# A helical minibinder against a Leptospira YdhG-like protein

The surface that the binder covered on this YdhG-like domain-containing protein from Leptospira had two parts. One was a patch of strands and loops with exposed aromatic rings, and the other a helical stretch where hydrophobic side chains lay among arginines and lysines.

Target sequence: MYLFSFIPIPTFIMSSEIYHYIDSQSSIRKERLLSLRTWLIDTFPGIQESMKYKMPTYQLDENWISFASQKNHISIYLCRPDSLKELKKKFPTLLFGKACLNVRDKDSFPLKVIQSSIRSALKPKAKLRIPNEKAESRRKSISKKLFETKSAYRKK

Starting binder sequence: GEDDENATEEERAERRAYLETLIELLFLLLDPALEETEGNPEIYAEVRAGKTELQMLRNAMMVNLSQGESTAPIVAAVEALFEEIERVLAR

Structure prediction before any mutation:
């Protein structure tokens, strides 16, 4: 008596865009990007992988990270700059931008601490809300300035 | 005005300055917008998603600049995001 046919467990399939992006990289960058990608997929159930603005992007609810391969380094962008606090403390010689880590090809790749920073960025975070009776007025003032800025630029 | 392929160096610099200004002002707008809408979870969630999109667009601007690629598509996307946020807030 045959058992029922095997019903495969859903597997996460890399999109052709993400595959080609990573496959086109140098050996060292390919290795680094694949190690992070594999870990992300394995560690965060429900994480969504997509190509956004030509960058592999990983979203979990409102939180996200992205990878970019630059001239001589890879950049790891994170939705929250405070998630890099421990990495900056432990590896002060790495290059940091606003909410990003830049790892040159010659830099060490401290995978475990990078993973810890990504884990911190992807955690849900409670936000303290303080009522502000003037929020609507302040928002409308800025909106007016945005309209004026766009109008001035587009008038040409 | 929207012809990107033959922009002069001066026009590219002006576009970059404009884009940086739009992004900065839109971040400044989104803080009070989130405060204003916290009593409406549906609208708050849409405004929050708009902030996420703006963060990604800022990163996209930086990548395009570093790779010598045009920022004109990023300008268009930020302008569209501003309009969408305004539509959400008008509800």

The 91-residue binder laid helix 2 across the target's Tyr53, Trp64 and Tyr77, while helices 1 and 3 met the helical stretch around the target's Arg139, Ile142 and Leu146. All structures were computed, and every outcome was a prediction drawn from a modeled interface, with nothing measured. Each mutant was built on the best design so far, called the reference, and ranked against it. Swaps always name binder residues.

## The helical stretch and the aromatic patch

The first swap was Leu28→Tyr in helix 1, where the leucine had rested against the target's Ile142. The mutant scored about level with the reference and was set aside. Tyrosine leaned on the same isoleucine, so the site seemed to have room for a ring without rewarding it.

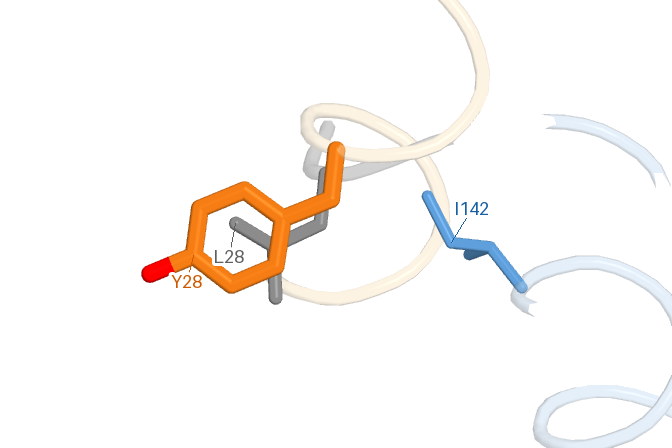
Leu28→Tyr beside the target's Ile142, with the old side chain in gray, the new one in orange and the target in blue. The close-ups each come from a single predicted structure, whose polar contacts are dashed; a bond that most other predictions lack is treated as absent in the text.

In helix 2, Leu57→Trp replaced a leucine that lay against the target's Tyr53. This was predicted to weaken binding. The tryptophan only grazed Tyr53, and the binder's Glu53 lost both its hold on that ring and its salt bridge to the target's Lys52. The indole was probably too bulky to fit without disturbing its neighbor one turn away.

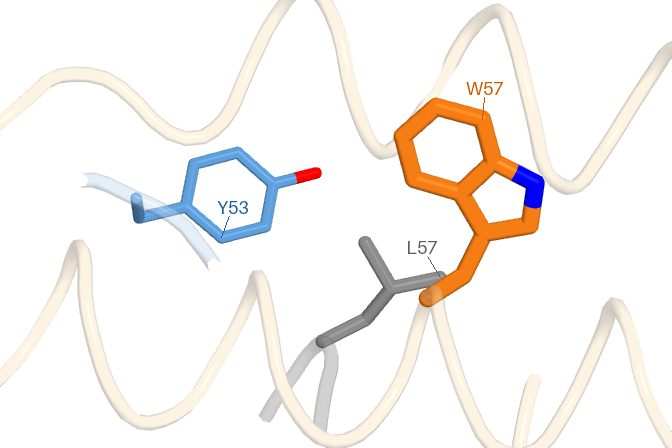
Leu57→Trp next to the target's Tyr53.

Met62→Asp put a short acid in place of a helix 2 methionine that just brushed the target's Tyr77. It scored above the reference and was carried forward. Aspartate made no more of Tyr77, but the binder's Arg58 no longer sat close to the target's Lys98. Relief of that repulsion may have been the benefit, even though the salt bridge from binder Glu53 to target Lys52 also disappeared.

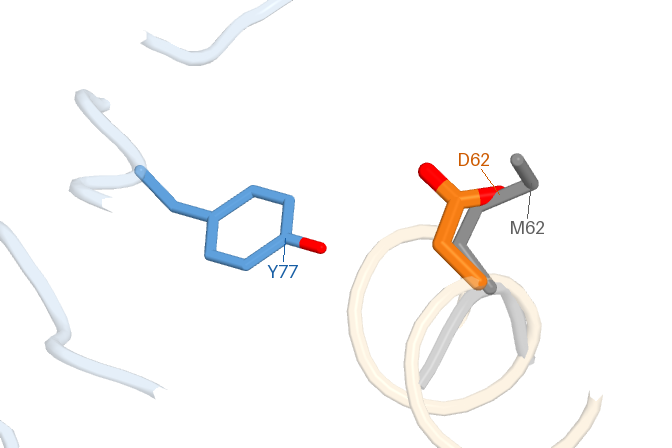
Met62→Asp with the target's Tyr77.

Leu25→Ile/Leu34→Asp/Asn59→Gln spanned both surfaces. In helix 1, Leu25 had touched the target's Lys145 and Leu146 and Leu34 had no lasting partner, while Asn59 in helix 2 had met the target's Tyr77. The mutant scored far below the reference. Ile25 kept its partners, Asp34 found none, and Gln59 added the target's Trp64, but elsewhere helix 1 lost contacts with the target's Leu146 and Arg138. Isoleucine and aspartate both suit a helix less well than leucine and may have unsettled it, though no swap could be blamed individually.

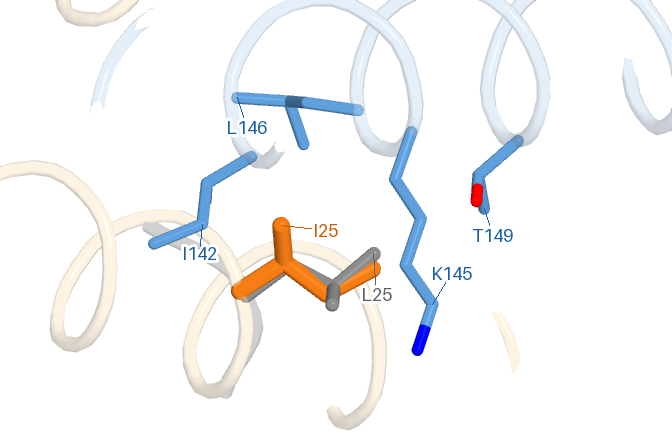
Leu25→Ile among the target's Ile142, Lys145, Leu146 and Thr149.

Tyr18→Phe/Glu35→Ile/Glu36→Phe made helix 1 more hydrophobic. Tyr18 had lain against the target's Thr149, Lys150 and Tyr153. Glu35 and Glu36 had paired with the target's Arg138 and Arg139, respectively, with Glu36 also close to the like charge of target Glu136. Predicted affinity hardly moved, and the reference stayed. Phe18 kept the tyrosine's partners, Ile35 met the target's Pro131, Asn132 and Ala135, and Phe36 rested on Glu136. New packing and less repulsion plausibly offset the lost salt bridges.

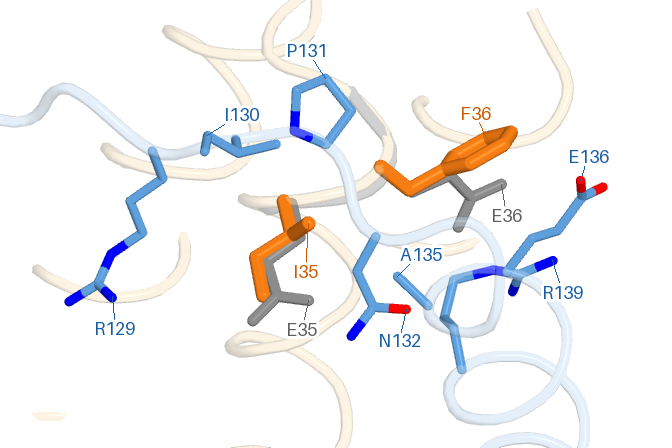
Glu35→Ile/Glu36→Phe near the target's Pro131, Asn132, Ala135, Glu136 and Arg139.

Glu53→Trp exchanged a helix 2 glutamate that both touched and hydrogen-bonded to the target's Tyr53. The swap was expected to reduce affinity sharply. Tryptophan lay against the target's Lys52 and Tyr53 but made no hydrogen bond, and the binder's Met56 lost Tyr53 while picking up the target's Thr57. As at binder position 57, a large ring appeared to disrupt the arrangement around this tyrosine.

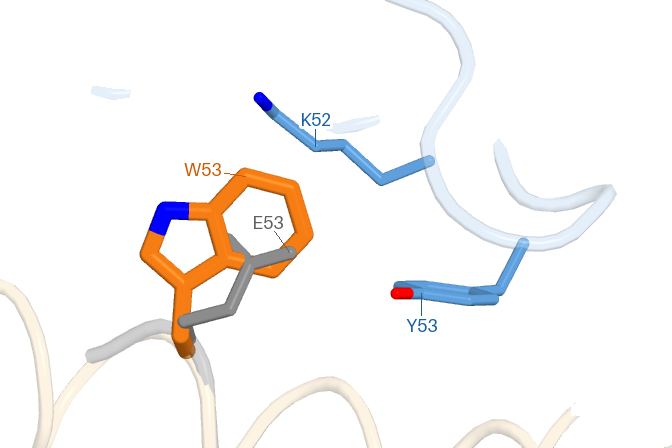
Glu53→Trp beside the target's Lys52 and Tyr53.

Tyr18→Gln/Leu29→Gly/Glu36→Trp ran along helix 1. Leu29 had nestled among the target's Arg139, Ile142, Ser143 and Leu146, between Tyr18 on the target's Thr149, Lys150 and Tyr153 and Glu36 on its Glu136 and Arg139. The combination scored below the reference. The binder shifted, with Gln18 retaining only Tyr153, Gly29 scarcely reaching the target, and Trp36 settling on the target's Arg138 and Ile142. Glycine removes packing and destabilizes helices, which made it a reasonable suspect, but it was never tested alone.

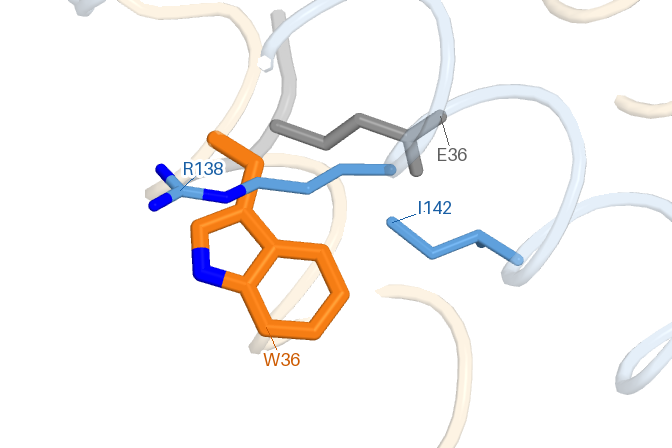
Glu36→Trp with the target's Arg138 and Ile142, the old binder superposed on the new pose.

## The rim of the interface and helix 3

Val63→Leu lengthened a helix 2 side chain that sat on the target's Met55 and Tyr77. Binding was predicted to stay much the same, so valine remained. Leucine held Met55 and let go of Tyr77, suggesting some latitude in how this spot was filled.

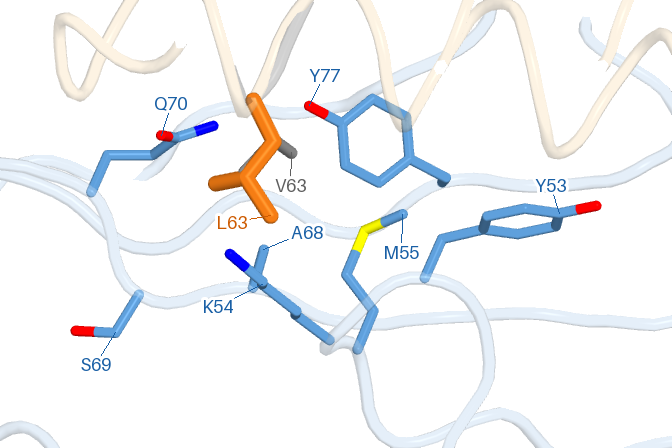
Val63→Leu amid the target's Met55, Ala68, Gln70 and Tyr77.

Early in helix 1, Glu14→Met altered a residue with only glancing contacts to the target's Tyr153 and Lys156. The mutant scored alongside the reference and was not kept. Methionine merely skimmed Tyr153, as might be expected of a position at the rim.

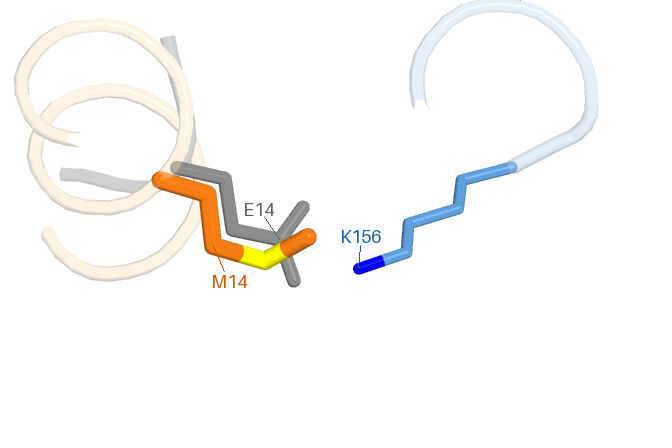
Glu14→Met near the target's Lys156.

Leu57→Met/Val63→Ala/Phe82→Tyr changed the residues covering the target's Tyr53, its Met55 and Tyr77, and, from helix 3, its Leu146 and Phe147. Together the swaps were predicted to weaken binding greatly. Met57 still covered Tyr53, but Ala63 hardly reached its neighbors. Tyr82 kept Leu146 and traded packing against Phe147 for a hydrogen bond to that residue's backbone. Lost hydrophobic contact at binder position 63 or 82 could have been responsible, though the effects were not separated.

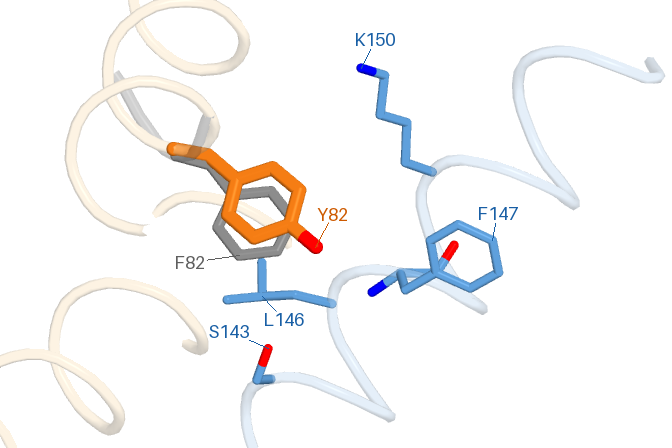
Phe82→Tyr facing the target's Ser143, Leu146, Phe147 and Lys150.

Phe82→Met, on its own, took the ring away from the target's Leu146 and Phe147. Expected affinity was essentially unchanged, and the reference stood. Methionine reached both residues and the target's Lys150 as well, although the binder's Leu29 lost touch with Leu146. A flexible hydrophobic chain apparently served as well as an aromatic one.

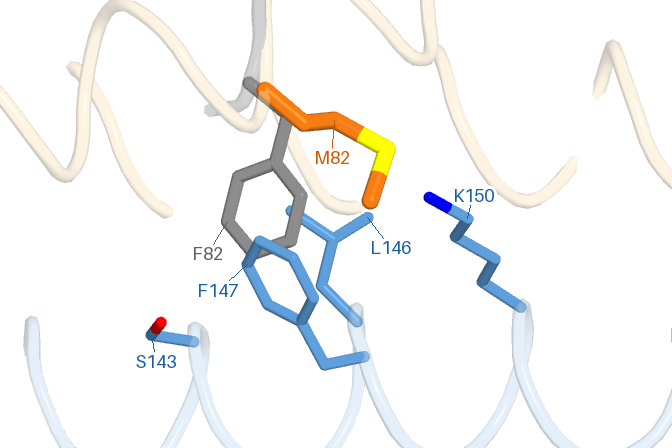
Phe82→Met with the target's Ser143, Leu146, Phe147 and Lys150.

Leu34→Tyr/Met56→Ala/Phe82→Arg involved all three helices. Leu34 had no regular partner, Met56 had reached among the target's Lys52, Tyr53, Gln59 and Trp64, and Phe82 had covered its Leu146 and Phe147. This mutant scored far below the reference. The binder moved, leaving Ala56 with only Tyr53 and Tyr34 just brushing the target's Glu62. Arg82 lay against Leu146 and hydrogen-bonded to its backbone. Emptying the methionine's site and bringing a positive charge to a basic helix were both plausible costs.

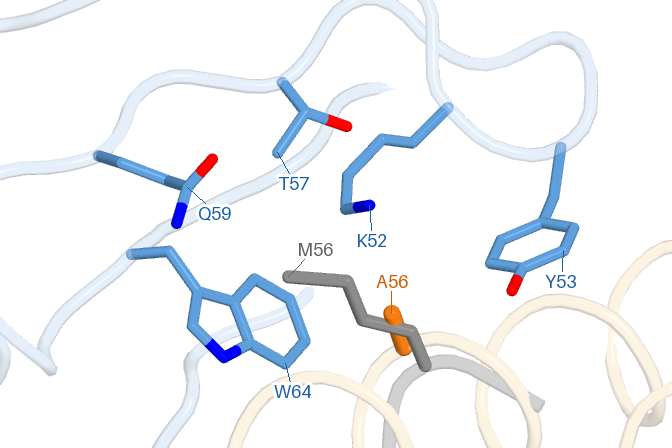
Met56→Ala among the target's Lys52, Tyr53, Thr57, Gln59 and Trp64.

## Around the target's Ile142, Tyr77 and Arg129 loop

Leu28→Val shortened the side chain resting on the target's Ile142. No real change in binding was predicted, and leucine was retained. Valine still reached Ile142, as tyrosine had, so this contact seemed indifferent to size over that range.

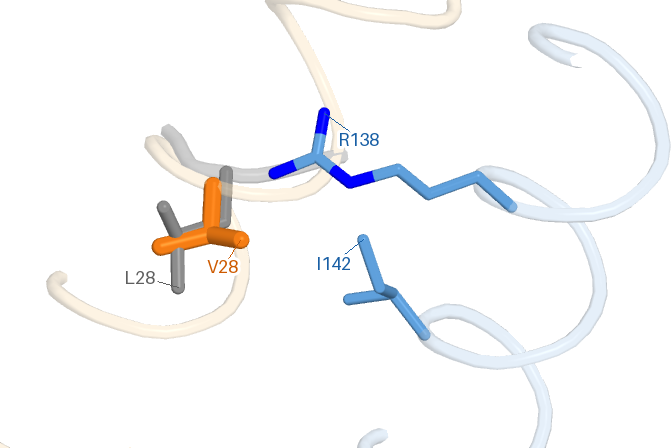
Leu28→Val beside the target's Arg138 and Ile142.

Asn59→Ala trimmed the helix 2 residue that lay against the target's Tyr77. The swap was expected to enhance affinity, and the mutant became the reference. Alanine kept the contact, while the binder's Asp62 gained a hydrogen bond to Tyr77. Binder Thr52 bonded to the backbone of target Glu62, and binder Glu53 paired again with target Lys52, although links to the target's Arg138 and Cys79 were lost. A small, helix-favoring residue probably let helix 2 seat better.

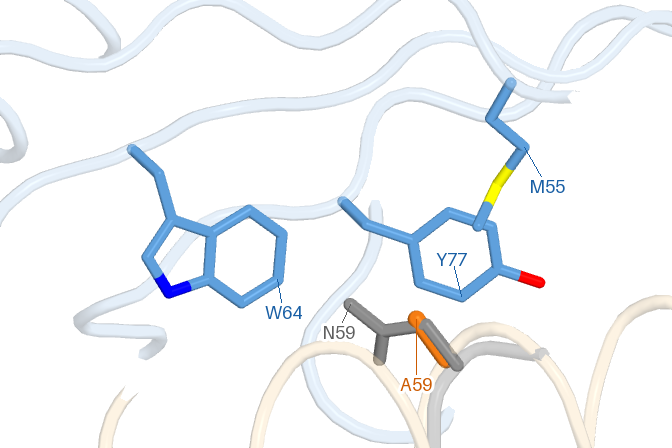
Asn59→Ala with the target's Met55, Trp64 and Tyr77.

Next came Pro32→Ala/Glu38→Ala/Gln55→Glu. Pro32 in helix 1 had touched the target's Ala135, Arg138 and Arg139, the loop residue Glu38 had grazed its Lys127, and Gln55 in helix 2 had leaned on and hydrogen-bonded to its Trp64. The mutant scored above the reference, and all three swaps were kept. Ala32 held only Arg139, and Glu55 preserved the contacts with Trp64. Ala38 settled on the target's Arg129 and Pro131, with the binder's Tyr44 also reaching Arg129. Removing a helical proline may have helped the binder meet this loop, but the credit belonged to the set.

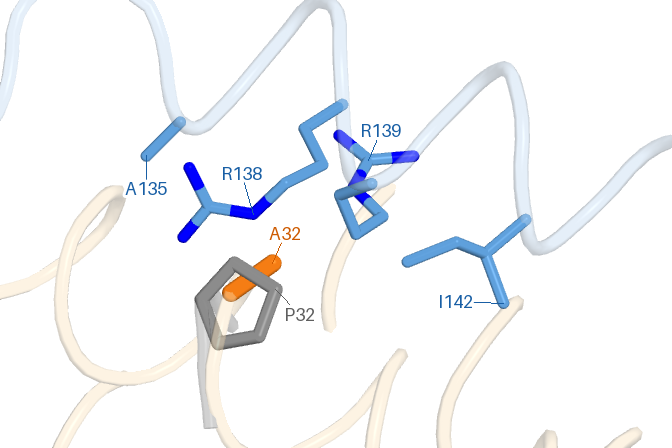
Pro32→Ala near the target's Ala135, Arg138, Arg139 and Ile142.

## The flanks of the target's Leu146

Leu25→Tyr/Glu55→Ala/Glu83→Asp replaced the leucine on the target's Lys145 and Leu146, the glutamate bonded to its Trp64, and a helix 3 glutamate paired with its Lys150. Predicted binding weakened severely. In a shifted pose, Tyr25 lay on the target's Ile142, Ser143 and Leu146, and the binder's Leu29 lost most of its site. Ala55 touched Trp64 without a hydrogen bond, and Asp83 had no stable partner. The ring may have displaced helix 1, though the missing polar contacts could also have mattered.

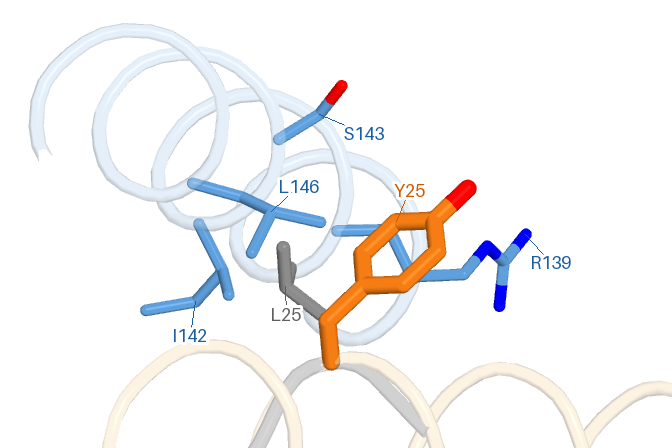
Leu25→Tyr with the target's Arg139, Ile142, Ser143 and Leu146, the old binder superposed on the new pose.

Leu25→Lys placed a charge where the same leucine had met the target's Lys145 and Leu146. It scored on a par with the reference and was not adopted. Lysine gave up Lys145 but kept Leu146, presumably through its aliphatic stem, which seemed to be enough.

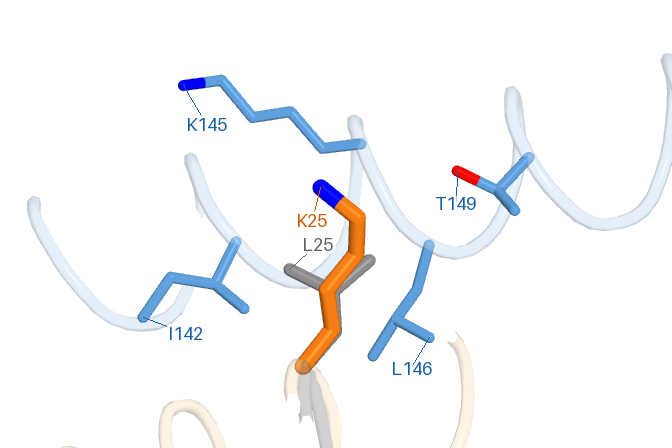
Leu25→Lys among the target's Ile142, Lys145, Leu146 and Thr149.

In helix 3, Glu86→Thr shortened a residue that hydrogen-bonded to the target's Ser143. Affinity was expected to remain about the same, and glutamate stayed. Threonine made no lasting contact, which suggested that this bond had contributed little.

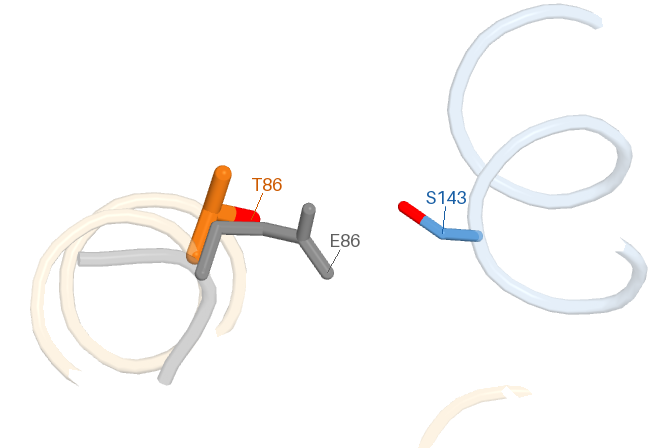
Glu86→Thr opposite the target's Ser143.

## The interface as a whole

The best design carried Pro32→Ala/Glu38→Ala/Gln55→Glu/Asn59→Ala/Met62→Asp. It scored far above the start, and its interface was predicted with confidence.

Final binder sequence: GEDDENATEEERAERRAYLETLIELLFLLLDAALEETAGNPEIYAEVRAGKTELEMLRAAMDVNLSQGESTAPIVAAVEALFEEIERVLAR

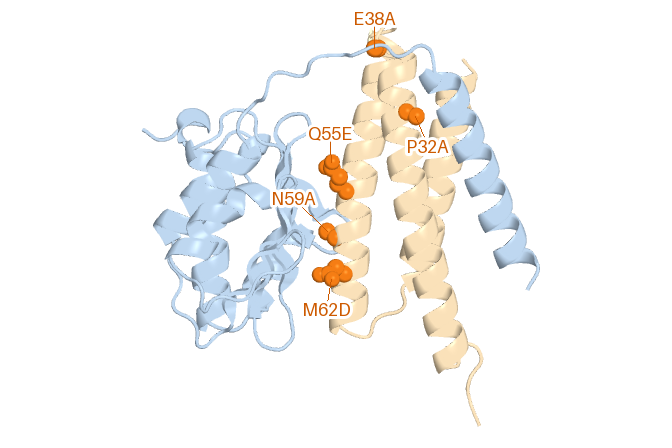
The final complex, with the target in pale blue, the binder in pale orange and the side chains that differ from the start as orange spheres.

On the aromatic patch, the predictions favored a closely fitted helix 2. Around the target's Tyr53, that meant a hydrogen-bonding glutamate at binder position 53 and a leucine at 57, with tryptophan avoided at both. Near the target's Tyr77, it meant a small residue at binder position 59, aspartate at 62, and valine or leucine at 63. A long hydrophobic chain at 56 and a hydrogen-bonding partner for the target's Trp64 at 55 also appeared useful, though the evidence came from combined swaps.

Along the helical stretch, the favored designs kept the binder's Leu29 against the target's Ile142 and Leu146, while phenylalanine or methionine served at binder position 82. Alanines at 32 and 38 were favored as a set with Glu55. Binder positions 14, 28 and 86 tolerated what was tried, and 25 accepted lysine. The predictions went against combinations that cut binder residues 29, 56 or 63 down to glycine or alanine, or that put isoleucine or tyrosine at 25, or tyrosine or arginine at 82.